# Prefoldin subunit 4 and a nanobody: a review of the interface, edit by edit

Target, prefoldin subunit 4 from Agaricomycotina: MSLLPPEEEGDGVEVAWEDQQRINTFSKLNNRLSDIQDLLKAKNEEKEYYDDLSTELELADEDDPQPVMYKIGEAFFYLPLRDARRQLKGDLKKYEKEIEGLESKAEECEKGMKELKVLLYAKFGKQINLETTS

Starting nanobody, numbered like the target by simple position along the chain: EVQLVESGGGLVQPGGSLRLSCTASGMYFLIKELGWYRQAPGNQRELAATITIKGSTNYADSVKGRFTISRDKNTVYLQMNSLKPEDTAVYYCHLIRKSYSSDLYDYWGQGTQVTVSS

In silico complex, binder last:
Amino acid sequence: MSLLPPEEEGDGVEVAWEDQQRINTFSKLNNRLSDIQDLLKAKNEEKEYYDDLSTELELADEDDPQPVMYKIGEAFFYLPLRDARRQLKGDLKKYEKEIEGLESKAEECEKGMKELKVLLYAKFGKQINLETTS
Amino acid sequence: EVQLVESGGGLVQPGGSLRLSCTASGMYFLIKELGWYRQAPGNQRELAATITIKGSTNYADSVKGRFTISRDKNTVYLQMNSLKPEDTAVYYCHLIRKSYSSDLYDYWGQGTQVTVSS
């Protein structure tokens, strides 16, 4: 398997089975990272709504009888202000933990990809392109 | 059901001041923007001032430096100083809410008359 035409004495760099395995692993990590980034985008957008709602509810008087329209699962409920604040605090913590978990997994993918880049570029140099574009 | 109730309108001499207030009632929800629009007889409704959830304000050029919009919870205020006959209009409270699906819904008050006349 040749990645580029040789420009020197006709000798090419051979792609060993181990190199093919590293390239395959890099591709799997890249796909997984892309999936995690999509999940992170969705989770951060959802959390943004709850962050903004938290700011609104912090200004409300505890004695105000007006309910809060709050989404639980796929249903909407009209919660008393105190219950809405409690639920919101819990939901924000849940989003924070989920986002932190996804960020940690993305970091693991990036670290693995960086390690594979070092190995593959050391062997193939400019004959291989592992750069990803957004 | 969301309702907007304005108050504070009336008759004032040129150079005078008025303070409009508007309270949103019915339920709590995410407010993206609150504001005041005005409509003089025979004219289209036009923006006077707006304030966002984060406190950012926007004013029509014709009222800058004379009007101040502020917010306290679900109530928005418009402090109108140095009033001119040209400010005579019905002032409408306007609210934009954001749904969980990011759709925007707007609500209007019934309006309060402001008359500036000597």

Every structure and every effect on binding described here was computed from models, and none has been measured at the bench.

## CDR1 across the helices and the strand edge

The first round made one edit to the starting nanobody, F to R at position 29. F29 sits in CDR1, where it made only marginal contact with the target's L53 and E56. Against the parent sequence, meaning the best design so far, F to R at position 29 was predicted to leave a poorer binder, and the edit was dropped. The model gave no reliable placement for R29, so its contacts cannot explain the result. One cautious inference is that a charged side chain is a poor replacement for an aromatic one beside the greasy L53, even with the acidic E56 close by.

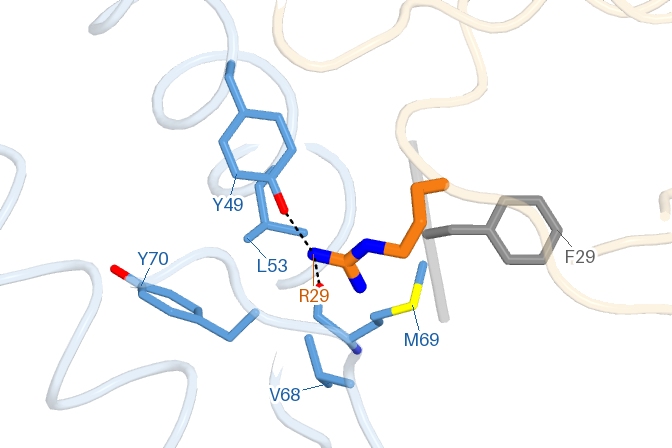
F to R at position 29, with the old side chain in gray, the new one in orange and target residues including Y49, L53 and M69 in blue. These views use one predicted model apiece and draw its polar contacts as dashes; some don't hold up in repeat predictions, and the text doesn't count them.

The next round stayed in CDR1 with Y to L at position 28. Y28 was one of the busiest residues in the interface. Its side chain lay against the target's L57, A60, D64, Q66 and V68 and hydrogen-bonded to D64, while its backbone paired with the backbones of P67 and M69. Affinity annotation (Y to L at position 28): a predicted decline from the parent sequence, which therefore stayed as it was. Leucine cannot make the tyrosine's side-chain hydrogen bond to D64. Whether that loss was decisive is unclear, because L28 could not be placed with confidence.

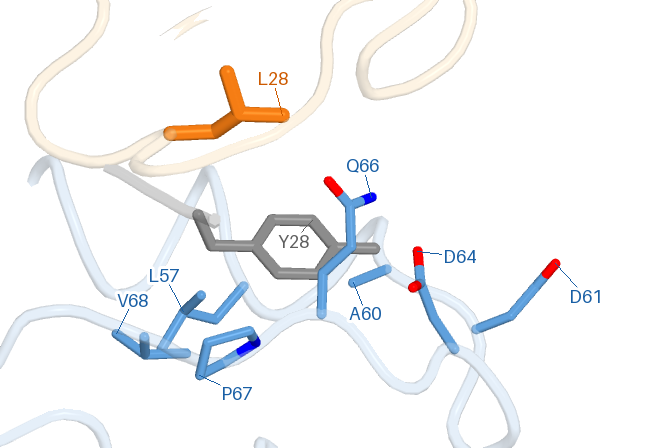
Y to L at position 28, with target residues including L57, D64, Q66 and V68.

The third round changed L to R at position 30, also in CDR1. L30 rested against the target's Y49 and D52, one aromatic and one acidic residue. With R at position 30, the affinity of the binder for the target was predicted to fall, and the leucine was kept. The new side chain had no dependable modeled position. Opposite charges would seem to favor arginine near D52, so charge alone does not account for the outcome, and the contacts offer no better answer.

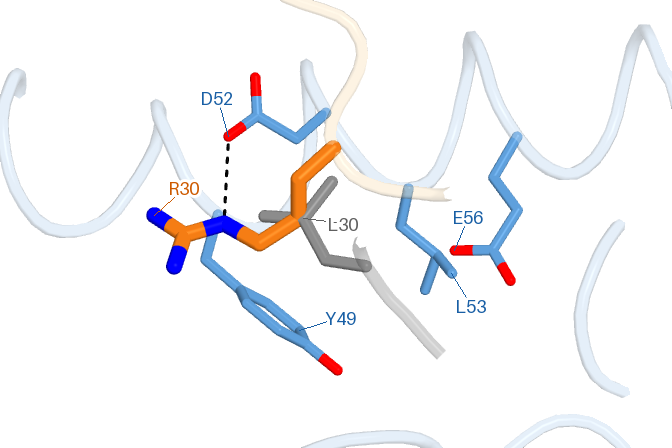
L to R at position 30, with target residues Y49, D52, L53 and E56.

## CDR2 at D52 and E56, and the reach of CDR3

Attention then moved to CDR2, with I to R at position 53. I53 lay against the target's D52 and E56, a hydrophobic side chain between two acids. Flagging I to R at position 53: probably indistinguishable from the parent sequence, by the model's estimate. The edit was not carried forward. R53 formed a salt bridge with D52 and packed against it, but no longer touched E56. The likely reading is that the gain in charge pairing was offset by the contact given up.

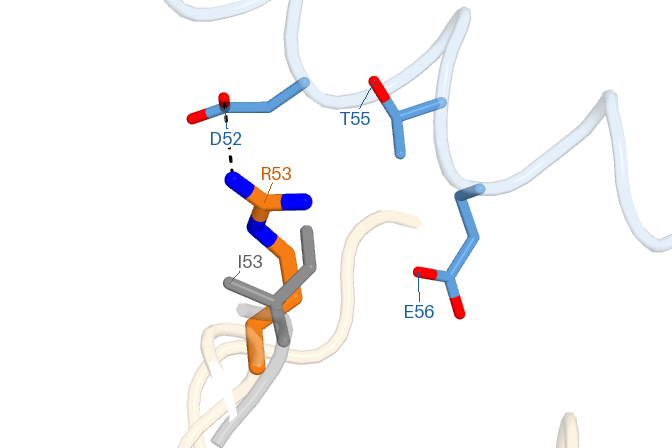
I to R at position 53, with target residues D52, T55 and E56.

The following round paired two edits, I to V at position 31 in CDR1 and Y to K at position 100 in CDR3. I31 touched the target's E56. Y100 did far more: its ring met Y49, Y50, Y70, K71 and F76, and its side chain hydrogen-bonded to the backbones of M69 and K71. Against the parent sequence, the pair was predicted to leave a poorer binder, and both edits were dropped. Neither new side chain was placed reliably. Replacing an aromatic ring with a positive charge near the target's own K71 is a plausible cause, but the round cannot separate that from the change at position 31.

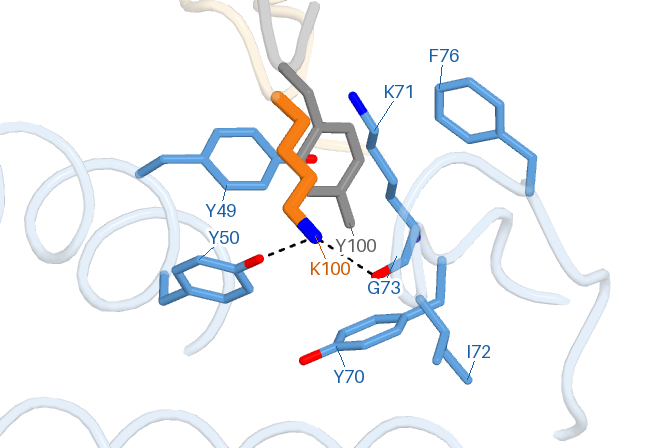
Y to K at position 100, with target residues including Y49, Y70, K71 and F76.

## CDR1 again, at positions 28 and 30

The next round returned to two positions already tried, with Y to I at position 28 and L to A at position 30. At this point Y28 still had its broad contacts and its hydrogen bond to D64, and L30 still rested on Y49 and D52. Affinity annotation (Y to I at position 28 with L to A at position 30): a predicted improvement over the parent sequence. Both edits were carried forward.

I28 touched only Q66 and V68 through its side chain, yet kept the backbone pairing with P67 and M69. A30 still met Y49 and D52, and its backbone gained a hydrogen bond to Y49. Elsewhere, the binder's K98 formed a salt bridge with E48 and packed on Y49, and I53 reached T55. A smaller residue at position 30 may have allowed a closer fit, but the two edits came together and neither can be credited alone.

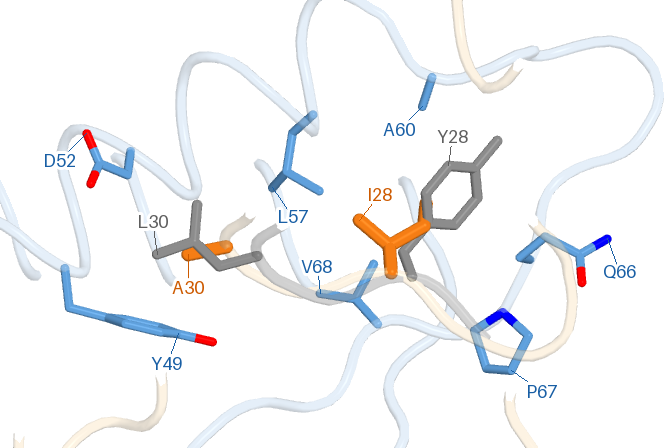
Y to I at position 28 and L to A at position 30, with target residues including Y49, D52, Q66 and V68.

Position 30 was then trimmed further, with A to G. A30 had its contacts with Y49 and D52 and its backbone hydrogen bond to Y49. With G at position 30, the affinity of the binder for the target was predicted to fall by a large margin, so alanine stayed. G30 had no trustworthy modeled pose. Since glycine has no side chain to offer, the likely inference is that alanine's small contact surface matters here.

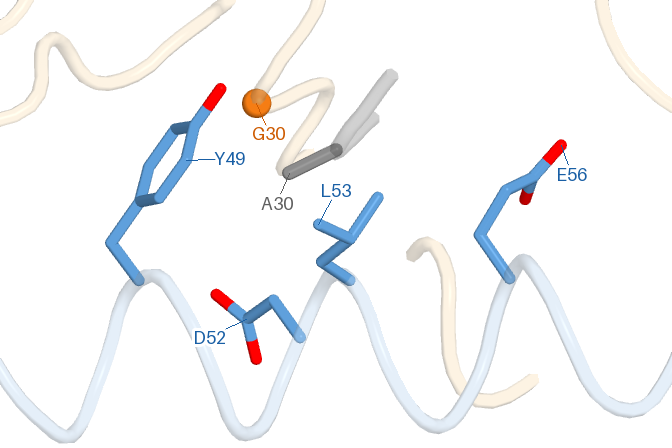
A to G at position 30, with target residues Y49, D52, L53 and E56.

## The rim: positions 53, 97 and 26

In CDR2, the next edit was I to S at position 53. I53 now lay against the target's D52, T55 and E56. Flagging I to S at position 53: probably tighter than the parent sequence, as modeled, and serine was kept. S53 gave up the broader packing for a hydrogen bond to D52. A small polar side chain probably suits this acidic patch better than a hydrophobic one.

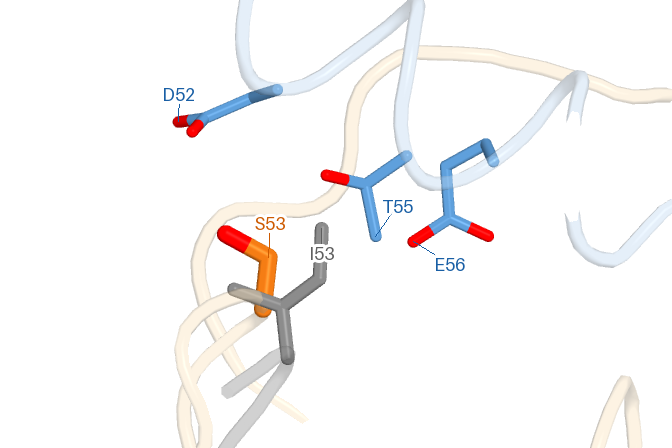
I to S at position 53, with target residues D52, T55 and E56.

CDR3 followed, with R to I at position 97. R97 packed against the target's M69. Against the parent sequence, R to I at position 97 was predicted to leave a poorer binder, and it was dropped. I97 held no steady contact with the target, and the neighboring K98 lost its packing on D52. There were gains too: I28 touched L57, and Y100 hydrogen-bonded to the backbone of M69. These evidently did not compensate, and the loss of the longer side chain's contact with M69 is the simplest explanation.

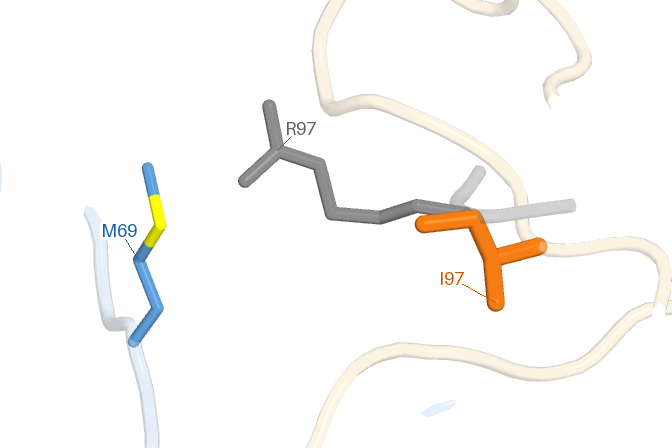
R to I at position 97, with target residue M69.

At the start of CDR1, the next round changed G to P at position 26. G26 made a backbone hydrogen bond to the target's Q66. Affinity annotation (G to P at position 26): a predicted decline from the parent sequence, so glycine remained. P26 only grazed Q66 and P67, and the hydrogen bond was gone. That loss is the likely reason.

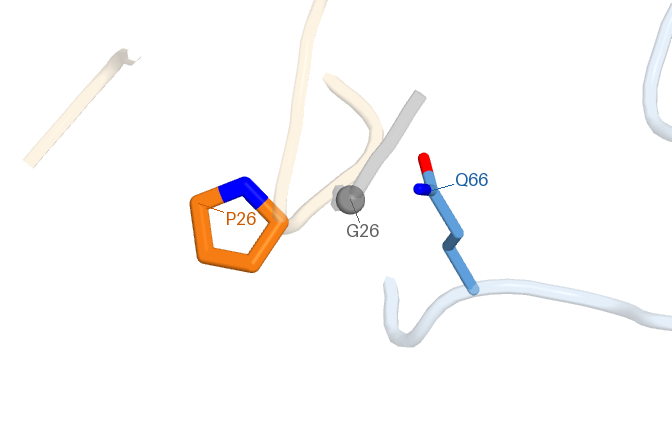
G to P at position 26, with target residue Q66.

## CDR3 beside Y49 and K71

Toward the end of CDR3, S was changed to L at position 102. S102 had no lasting contact with the target. With L at position 102, the affinity of the binder for the target was predicted to rise, and the edit was carried forward. L102 packed on E48 and Y49, and S53 gained a hydrogen bond to E56. The probable benefit is a larger hydrophobic side chain covering part of Y49 where serine had covered nothing.

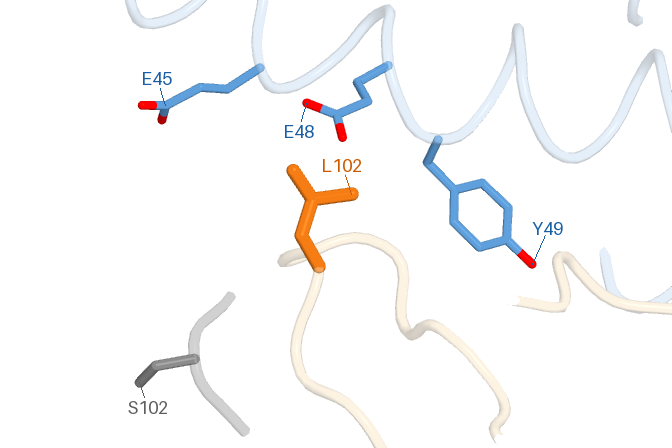
S to L at position 102, with target residues E45, E48 and Y49.

Two edits came next, A to S at position 30 and Y to A at position 100. A30 met Y49 and D52 and hydrogen-bonded to Y49 through its backbone. Y100 still spread its ring over Y49, Y50, Y70, K71 and F76, with side-chain hydrogen bonds to the backbones of M69 and K71. Flagging A to S at position 30 with Y to A at position 100: probably much looser than the parent sequence, by prediction. Neither edit was kept.

S30 hydrogen-bonded to the backbone of Y49 and packed on Y49 and L53. A100 kept only K71 and F76, with a backbone hydrogen bond to K71. New contacts from I28 to E56 and from K54 to D52 did not rescue the design. Losing the aromatic ring is the likelier cause, though the serine may have contributed.

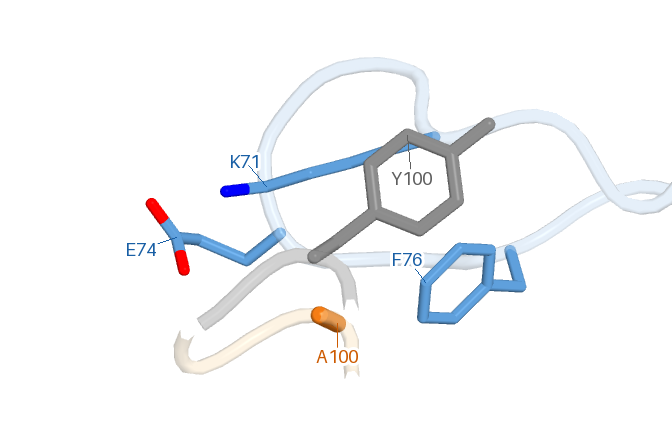
Y to A at position 100, with target residues K71, E74 and F76.

## Position 28 along P67, V68 and M69

The next round made two neighboring edits in CDR1, I to F at position 28 and F to L at position 29. I28 packed on Q66 and V68 and paired its backbone with P67 and M69. F29 only skimmed Y49, L53, E56 and M69. Against the parent sequence, the pair was predicted to leave a far poorer binder, and both edits were dropped. F28 did reach more of the target, adding L57 and A60, but its backbone kept only the pairing with P67. L29 remained marginal. The hydrogen bonds from A30 to Y49 and from S53 to E56 also disappeared. The inference is that the extra aromatic contact did not pay for the lost hydrogen bonds, though which edit disturbed them is unknown.

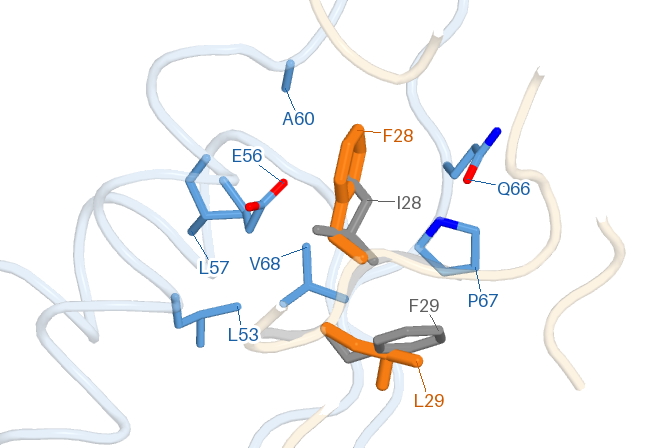
I to F at position 28 and F to L at position 29, with target residues including L53, L57, Q66 and V68.

Position 28 was then made smaller, I to A, together with S to Y at position 99 in CDR3. I28 had the same contacts as before, and S99 only brushed Y49. Affinity annotation (I to A at position 28 with S to Y at position 99): a large predicted decline from the parent sequence, which was left unchanged. A28 kept both backbone pairings but packed only on V68. Y99 found F76, and R97 packed on M69. Reduced hydrophobic contact at position 28 may explain the drop, but the new tyrosine cannot be ruled out.

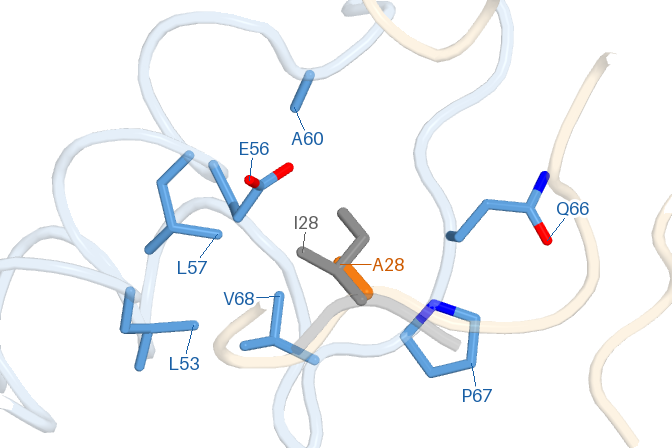
I to A at position 28, with target residues including L57, Q66, P67 and V68.

## Position 98 opposite E48 and D52

In CDR3, K was changed to L at position 98. K98 formed salt bridges with the target's E48 and D52 and packed on Y49 and D52. With L at position 98, the affinity of the binder for the target was predicted to fall sharply, and lysine was retained. L98 could not be placed with confidence, but a side chain with neither charge nor polarity is probably a poor match for two acids.

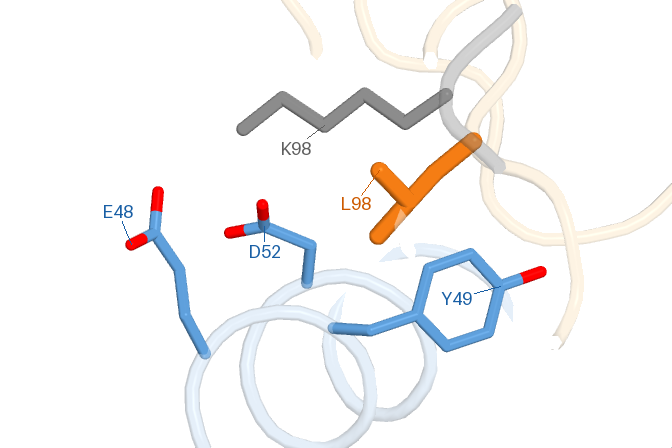
K to L at position 98, with target residues E48, Y49 and D52.

The same position was then changed from K to Y, with the lysine's salt bridges and packing again at stake. Flagging K to Y at position 98: probably tighter than the parent sequence, by the model's estimate, and the edit was kept. Y98 packed on Y49 and D52 and hydrogen-bonded to D52. The binder's K32 took up a salt bridge with E48, I28 reached E56, and S53 hydrogen-bonded to D52. In exchange, A30 lost its backbone hydrogen bond to Y49, S53 its bond to E56, and Y100 its packing on Y49. Tyrosine probably suits this spot because it is both aromatic and polar.

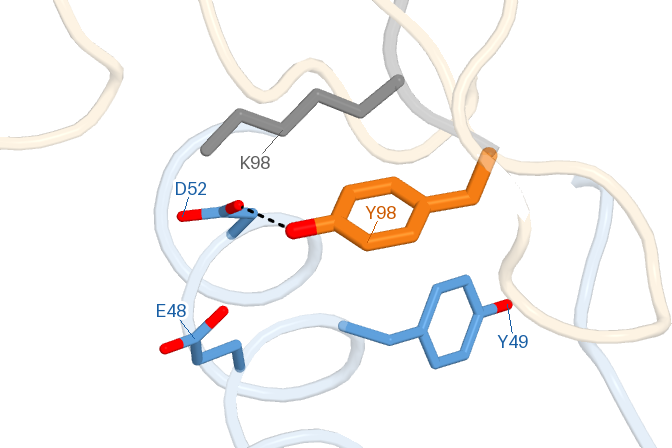
K to Y at position 98, with target residues E48, Y49 and D52.

This last parent sequence was the best design overall, predicted to bind far better than the starting nanobody. It carries I28, A30, S53, Y98 and L102, and its modeled interface is held with moderate confidence.

Final nanobody: EVQLVESGGGLVQPGGSLRLSCTASGMIFAIKELGWYRQAPGNQRELAATITSKGSTNYADSVKGRFTISRDKNTVYLQMNSLKPEDTAVYYCHLIRYSYSLDLYDYWGQGTQVTVSS

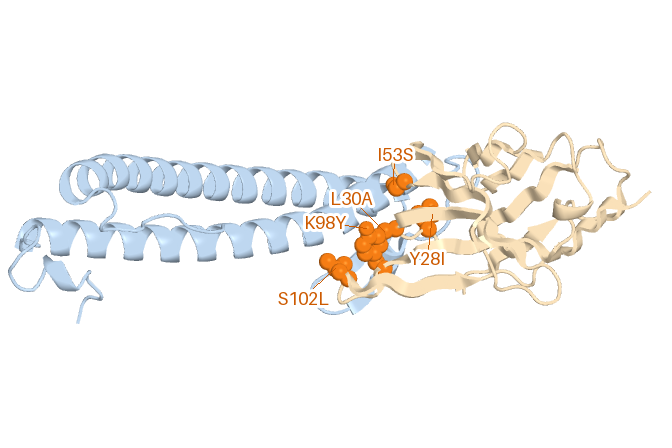
The whole final complex, with the target in pale blue, the binder in pale orange and the side chains that differ from the start as orange spheres.

## What this target wants from a binder

The predictions favor a binder that treats the surface as two zones. Around E48, D52 and E56 they favor polar or positively charged partners. Serine at position 53 was preferred to isoleucine, while arginine there brought no change. At position 98, tyrosine was preferred to lysine, and leucine was much worse. R71 and K32 form salt bridges with E56 and E48 in the final model, though neither was tested by an edit.

Around Y49 and the stretch from P67 to F76, the predictions favor well-fitted hydrophobic and aromatic contact, supported by backbone hydrogen bonds. Leucine at position 102 helped on its own. Tyrosine at position 100 looks worth keeping, since both rounds that replaced it did worse, although each also changed another residue. R97 and G26 are better left alone.

In CDR1, size appears to matter. At position 30, alanine belongs to the best design and glycine was much worse; arginine also did poorly in the earlier leucine background, and serine was tested only alongside the loss of Y100. At position 28, isoleucine is the best choice seen so far, but it arrived together with A30, and the phenylalanine and alanine variants also had companion edits. The backbone pairing with P67 and M69 is worth preserving, yet it was not enough by itself, because the alanine variant kept it and still fell far behind.

The main things to avoid are a purely hydrophobic side chain at position 98, a bare glycine at position 30, proline at position 26, and arginine at position 29.